Side-chain swaps in a minibinder for cyclopropane-fatty-acyl-phospholipid synthase

Target, from Salmonella enterica I: MSSSCIEEVSVPDDNWYRIANELLSRADITINGSAPSDIRVKNPDFFKRVLQEGSLGLGESYMDGWWECERLGYFLQQSLTCRS

Starting binder: MKKSELIEIAKKLAKEAEEKKRVEIKKGNVYVRAILQKDKDDNTYVFYGVYYDNGERYAFYVKVVKDENGKFKILASLSDGKSFSFSNVIHIEE

This is the structural model for those sequences.
């Protein structure tokens, strides 16, 4: 198992959207879709923040009003792993 | 992070669960900012936001299911922010 990594990779802003969209699609979540579990993104900086900061970025961007979801609990369970 | 503090905060939120609103709790070295959303399809209340403990930050998720008799089933969890998984999952019954 190698521990050497390229430490910094710059990704264009439209690539952040593509990566986030693929991850959310695996959970049947459509960005700006019409289903109650879909998210509506108000600030496009959301995609970079979440991919860089993980679940903390998701929580902080939610508190900042960058996205909304009608069925937040369902979205979180579909998109994040919760142990019981 | 102390599980006893998470449990106390989760119980407090469960008792105060209402319509969508912002909540803010400060208890010792712990500070929580979250938004409450009630799911329309059942008696489920979700608090989501950020949990601060002595300079450390966590994603904060509390789910409360309230039955018709007023009893609560509470799931409380934190994530360290580096992954998309929650840890420190605690189930509480009242």
């Amino acid at each position: 198992m190698s521990s050497s990594c390229i430490e910094e990779v710059s990704v264009p802003d439209d690539n952040w959207y593509r990566i986030a969209n693929e991850l959310l699609s695996r959970a049947d979540i459509t960005i700006n879709g019409s289903a109650p579990s879909d998210i509506r993104v108000k600030n496009p900086d959301f995609f970079k923040r979440v991919l860089q900061e993980g679940s903390l970025g998701l929580g902080e961007s939610y508190m900042d009003g960058w996205w909304e979801c009608e069925r937040l609990g369902y979205f979180l369970q579909q998109s994040l792993t919760c142990r019981s | 992070m102390k599980k006893s503090e998470l449990i106390e905060i989760a119980k407090k939120l469960a008792k105060e669960a209402e319509e969508k609103k912002r909540v803010e709790i400060k208890k010792g070295n712990v500070y929580v900012r979250a938004i409450l959303q009630k799911d329309k399809d059942d008696n489920t209340y979700v608090f989501y936001g950020v949990y601060y403990d002595n300079g450390e930050r966590y994603a904060f998720y509390v789910k409360v299911v309230k039955d018709e008799n007023g009893k609560f089933k509470i799931l409380a969890s934190l994530s360290d922010g580096k992954s998309f998984s929650f840890s420190n999952v605690i189930h509480i019954e009242e």

All structures and changes in binding described here are computed predictions, not laboratory measurements.

1. Q: How does the starting binder, the first incumbent, respond to Y52→L/R57→H/Y58→L? A: Predicted affinity decreases sharply, and the candidate cannot be placed reliably. Both tyrosines only graze the target, but binder R57 lies against target L56 and forms a salt bridge with E60. Histidine is shorter and mostly uncharged, so losing that bridge is a plausible cause.

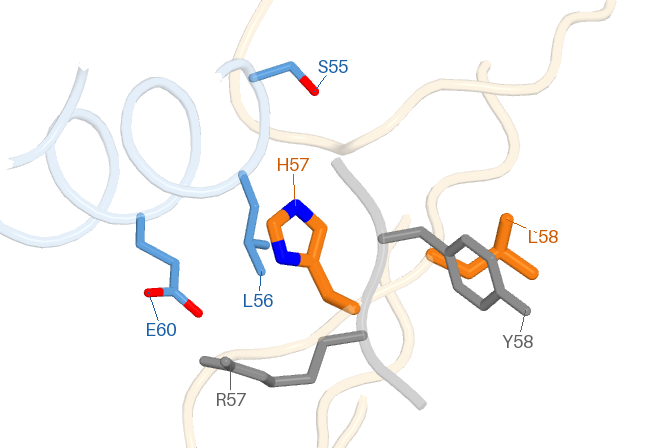
Y58→L/R57→H overlaid on the incumbent's pose near target S55, L56 and E60, with old side chains gray, new ones orange and target residues blue. The close-ups each come from a single predicted structure, whose polar contacts are dashed; the discussion ignores those that don't recur across predictions.

2. Q: What does Q37→N/V50→P do? A: It scores far below the incumbent, with no dependable binding mode. Binder Q37 hydrogen-bonds to the target backbone at C69 and L72, which the shorter asparagine may not reach. Binder V50 rests against target L56 and E60, and proline there could disrupt the third strand.

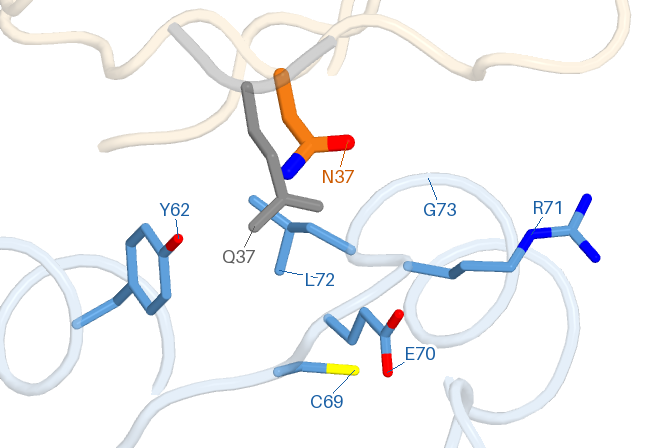
Q37→N beside target Y62, C69, E70 and L72.

3. Q: How does I35→E/Y48→V/V50→A fare? A: It is predicted to be very harmful, leaving the complex uncertain. Binder Y48 nestles among target L58, G59, Y62, W67, L72 and L76, while I35 covers target Y62 and M63. Shrinking binder positions 48 and 50 probably leaves gaps, and the new glutamate may repel target E68.

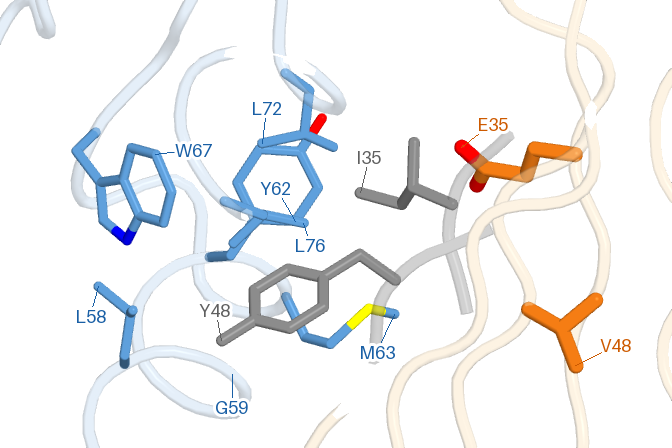
Y48→V/I35→E on the incumbent's pose, with target L58, Y62, M63, W67 and L76.

4. Q: And Y48→K/H91→S? A: The pair is expected to hurt badly, and no trustworthy pose emerges. Binder H91 hardly meets target S84, so suspicion falls on the lysine, which would replace an aromatic ring with a charge in a largely hydrophobic pocket.

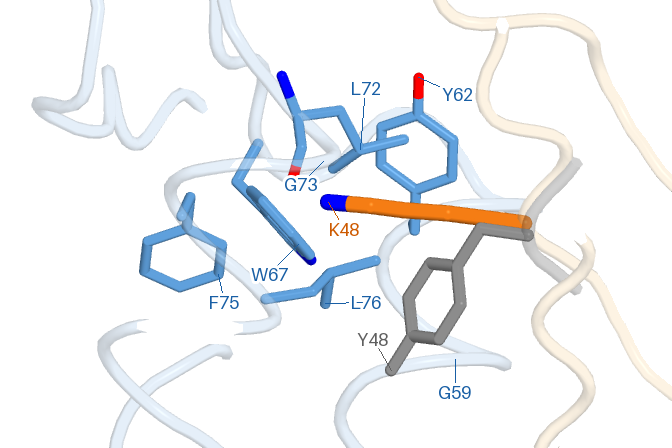
Y48→K on the incumbent's pose, among target Y62, W67, L72 and L76.

5. Q: What follows from R33→S/Q37→P/A59→R? A: Predicted affinity decreases steeply, with no settled placement. Serine may be too short to replace binder R33 against target M63, proline cannot make Q37's side-chain hydrogen bonds, and arginine may crowd target S55, where binder A59 sits. Any of these could be responsible.

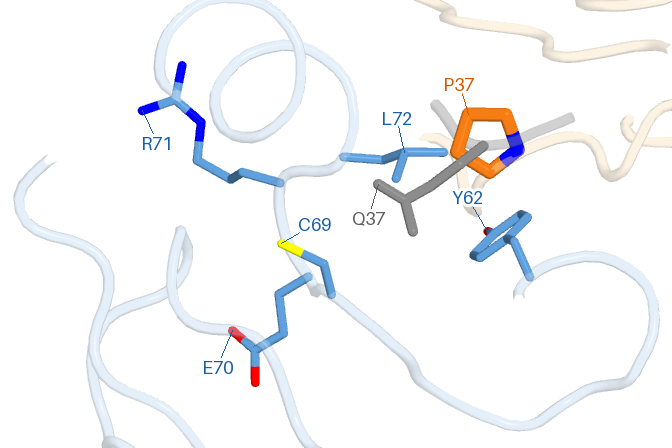
Q37→P on the incumbent's pose, near target C69, E70 and L72.

6. Q: Where does R57→L/F84→Y/F86→M rank? A: It scores far below the incumbent and docks unconvincingly. Leucine cannot form the salt bridge to target E60. Binder F84 and F86 both contact target L80 and pair through their backbones with T81, so an added hydroxyl and a lost ring might unsettle that pairing too.

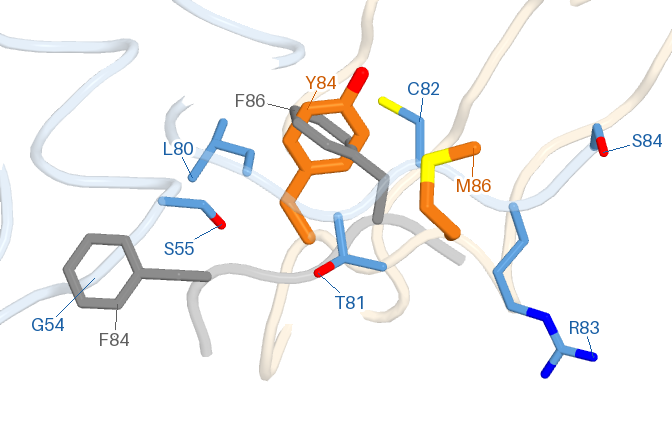
F84→Y/F86→M on the incumbent's pose, by target G54, L80 and T81.

7. Q: What is the effect of R33→K/D39→E/R57→L? A: The set is predicted to be strongly harmful, and its pose is unreliable. The first two swaps preserve charge, and binder D39 only skims the target from E70 to Y74. Losing R57's bridge to target E60 is the likelier explanation, though it is not tested alone.

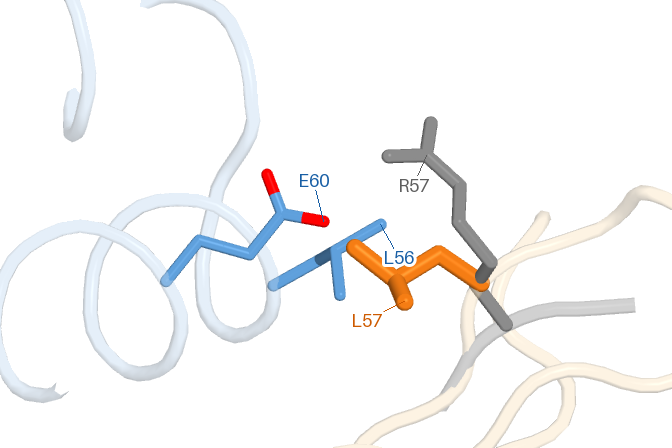
R57→L on the incumbent's pose, opposite target L56 and E60.

8. Q: How does R57→M/S79→V compare? A: Predicted affinity decreases greatly, and no clear complex forms. Methionine offers a long side chain for target L56 but no charge for E60. Valine also removes the hydroxyl through which binder S79 hydrogen-bonds to target S55, so both swaps give up polar contacts.

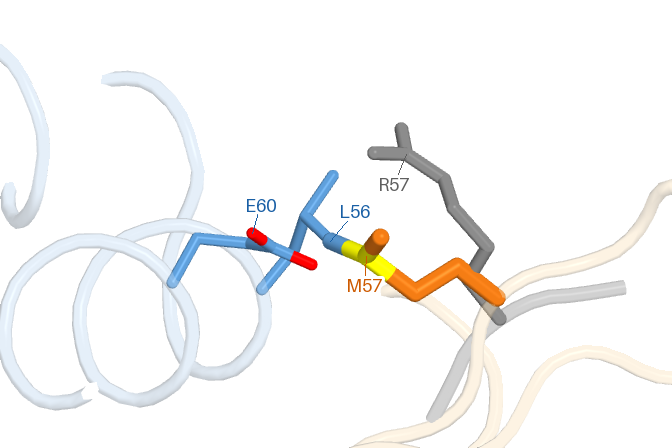
R57→M beside target L56 and E60.

9. Q: What happens with R33→Y/F86→H? A: This is expected to hurt considerably, leaving the binder's position in doubt. A rigid ring may fit target M63 less well than binder R33's flexible chain does. Histidine is more polar than binder F86 and probably a poorer partner for target L80.

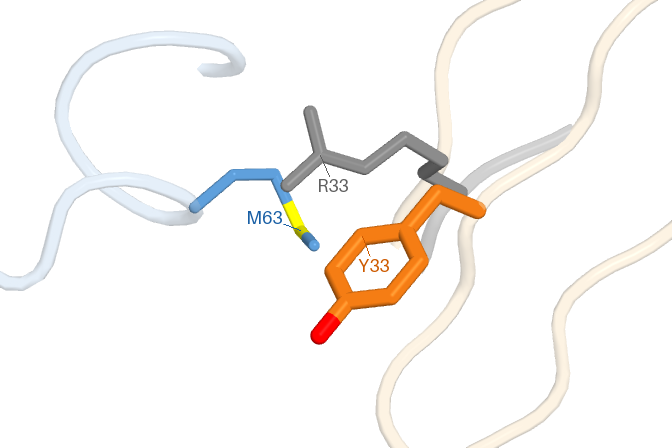
R33→Y on the incumbent's pose, next to target M63.

10. Q: What about Y58→E/A59→H? A: The candidate scores far below the incumbent, without a credible pose. Binder Y58 merely brushes target L56, though glutamate could weaken the binder's own strand. Binder A59 sits directly against target S55, where a ring may not fit.

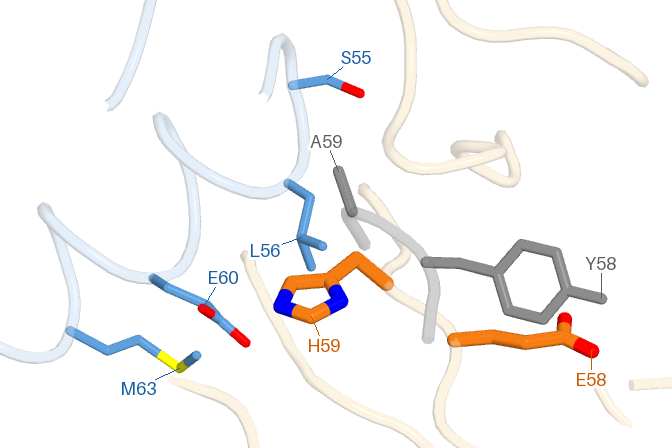
A59→H/Y58→E near target S55, L56 and E60.

11. Q: How does R22→M/S83→M turn out? A: It is predicted to be harmful, although the binder still docks. Binder M22 touches target M63 but lacks the arginine's hydrogen bond to its backbone. Binder M83 keeps a hydrogen bond to target S55 but loses the backbone-to-backbone link, and binder V50 leaves target L56. New contacts, from binder K82 to target E53 and binder S85 to target S55, apparently do not compensate.

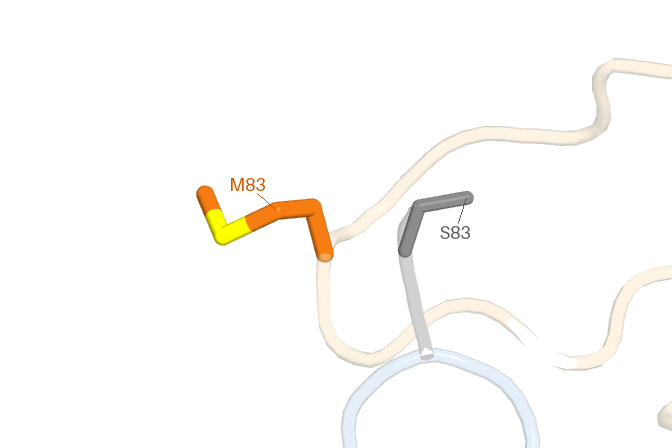
S83→M, with no target residue near enough to draw.

12. Q: What does R57→N/A59→Y bring? A: Predicted affinity decreases markedly, and the docking is ambiguous. Short, neutral asparagine cannot reproduce binder R57's salt bridge with target E60, and tyrosine probably needs more room than target S55 leaves.

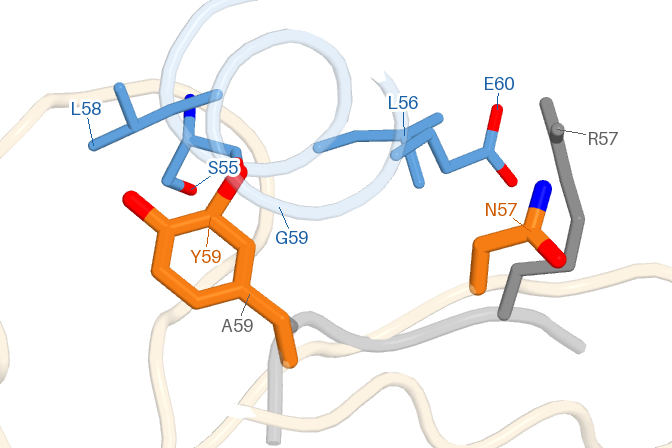
A59→Y/R57→N facing target S55, L56, G59 and E60.

13. Q: How does the design respond to I35→R/K82→F? A: Predicted affinity increases, and this candidate becomes the incumbent. Binder R35 retains isoleucine's contacts with target Y62 and M63, adding a hydrogen bond to Y62 and a salt bridge with E68. Binder F82, like the lysine before it, only grazes the target around E53. Elsewhere, binder F84 gains target L23 and binder V46 loses target G73. The arginine looks the likelier contributor, but neither swap is isolated.

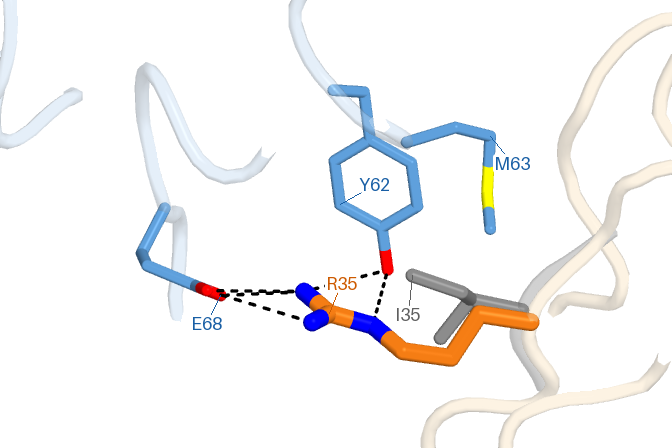
I35→R with target Y62, M63 and E68.

14. Q: What is the outcome of D42→T/Y48→F/S77→R? A: The set is predicted to be helpful, and all three swaps carry forward. Binder F48 fills the same pocket as tyrosine without the hydrogen bond to target G59, suggesting that the ring matters more than the hydroxyl. Binder T42 newly touches target R71, while position 77 has no lasting contact before or after. Binder Q37 loses a hydrogen bond to target Y62, and F84 loses target L23. These contacts do not clearly explain the gain.

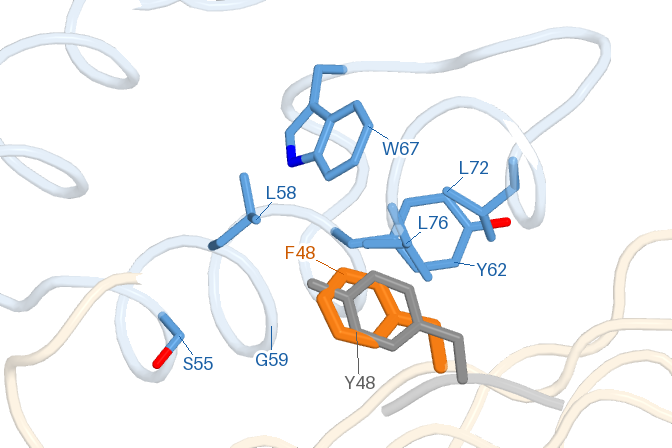
Y48→F among target L58, G59, Y62, W67, L72 and L76.

15. Q: How does A34→K/Y61→D/G81→S perform? A: It scores far below the incumbent and has no reliable placement. Aspartate puts a charge where binder Y61 covers hydrophobic target L76, a likely mismatch. Binder A34 and G81 make only glancing contact, although replacing glycine could strain its loop.

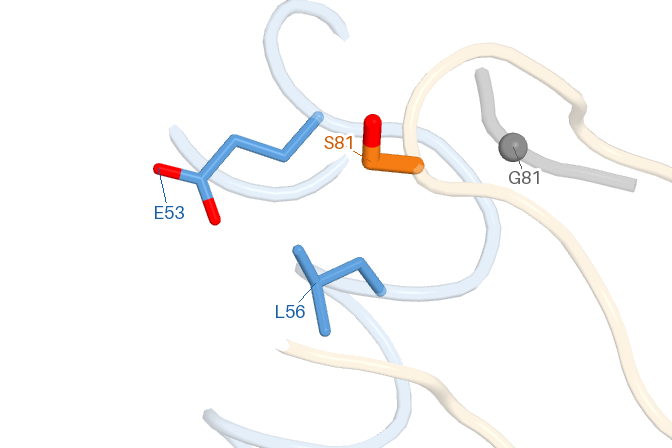
G81→S near target E53 and L56.

16. Q: What results from K63→I/S79→D? A: The pair is expected to help and gives a new incumbent. Binder I63 rests against target Q77, which lysine only skirted. Binder position 79, by now just brushing target S55, stays peripheral as aspartate. The nearby loop changes partners: binder D80 forms a salt bridge with target R83, F82 leans on that arginine, and F84 takes over from S83 in hydrogen-bonding to target S55. Binder T42 loses target R71. The benefit may come from I63, the loop or both.

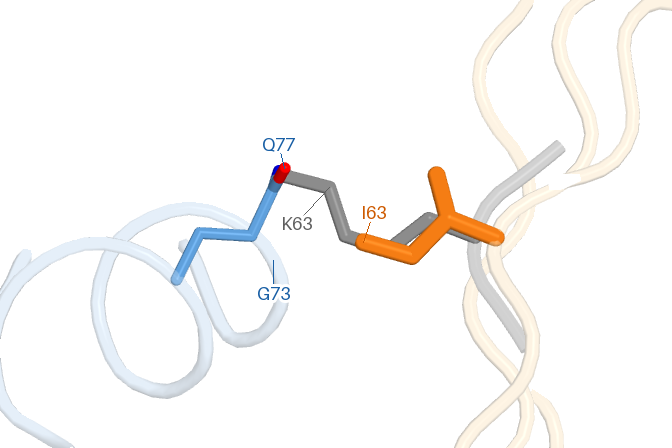
K63→I beside target G73 and Q77.

17. Q: What does V50→R/A59→E/L75→N do? A: Predicted affinity decreases sharply, the pose becomes uncertain, and the incumbent stays. Binder V50 fits against target L56, G59 and E60, and binder A59 against target S55. Larger, charged side chains probably crowd this helix, even though arginine could in principle pair with E60. Binder L75 has only slight contact with target Q77.

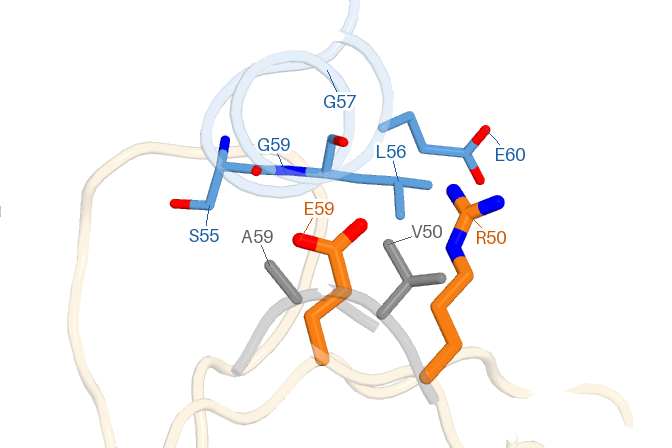
V50→R/A59→E on the incumbent's pose, along target S55, L56, G59 and E60.

The best design is candidate 16, which carries I35→R/D42→T/Y48→F/K63→I/S77→R/S79→D/K82→F. It scores far above the start and has a confidently predicted interface.

Final binder: MKKSELIEIAKKLAKEAEEKKRVEIKKGNVYVRARLQKDKDTNTYVFFGVYYDNGERYAFYVIVVKDENGKFKILARLDDGFSFSFSNVIHIEE

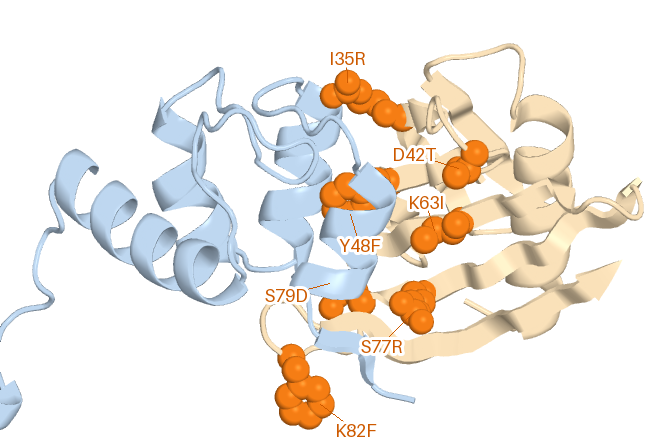
The whole final complex, with the target pale blue, the binder pale orange and side chains that differ from the start as orange spheres.

The predictions favor a binder sheet that presents hydrophobic side chains to the target's helices, though every swap was judged in combination. Binder position 48 suits an aromatic ring in the pocket around target Y62, W67, L72 and L76, supported by V46, Y61 and I63. Compact V50 and A59 lie against the target helix from S55 to E60. Binder F84 and F86 cover target L80 and pair with the backbone of the neighboring strand.

Around this core, the favored design has arginines at 35 and 57 for target E68 and E60, and aspartates at 39 and 80 for target R71 and R83. Binder Q37 and R22 hydrogen-bond to the target backbone, while R33 covers target M63. The predictions argue against a small or charged residue at 48, an acid at 35 or 61, bulk at 50 or 59, proline in the contacting strands, and removing the arginine at 57.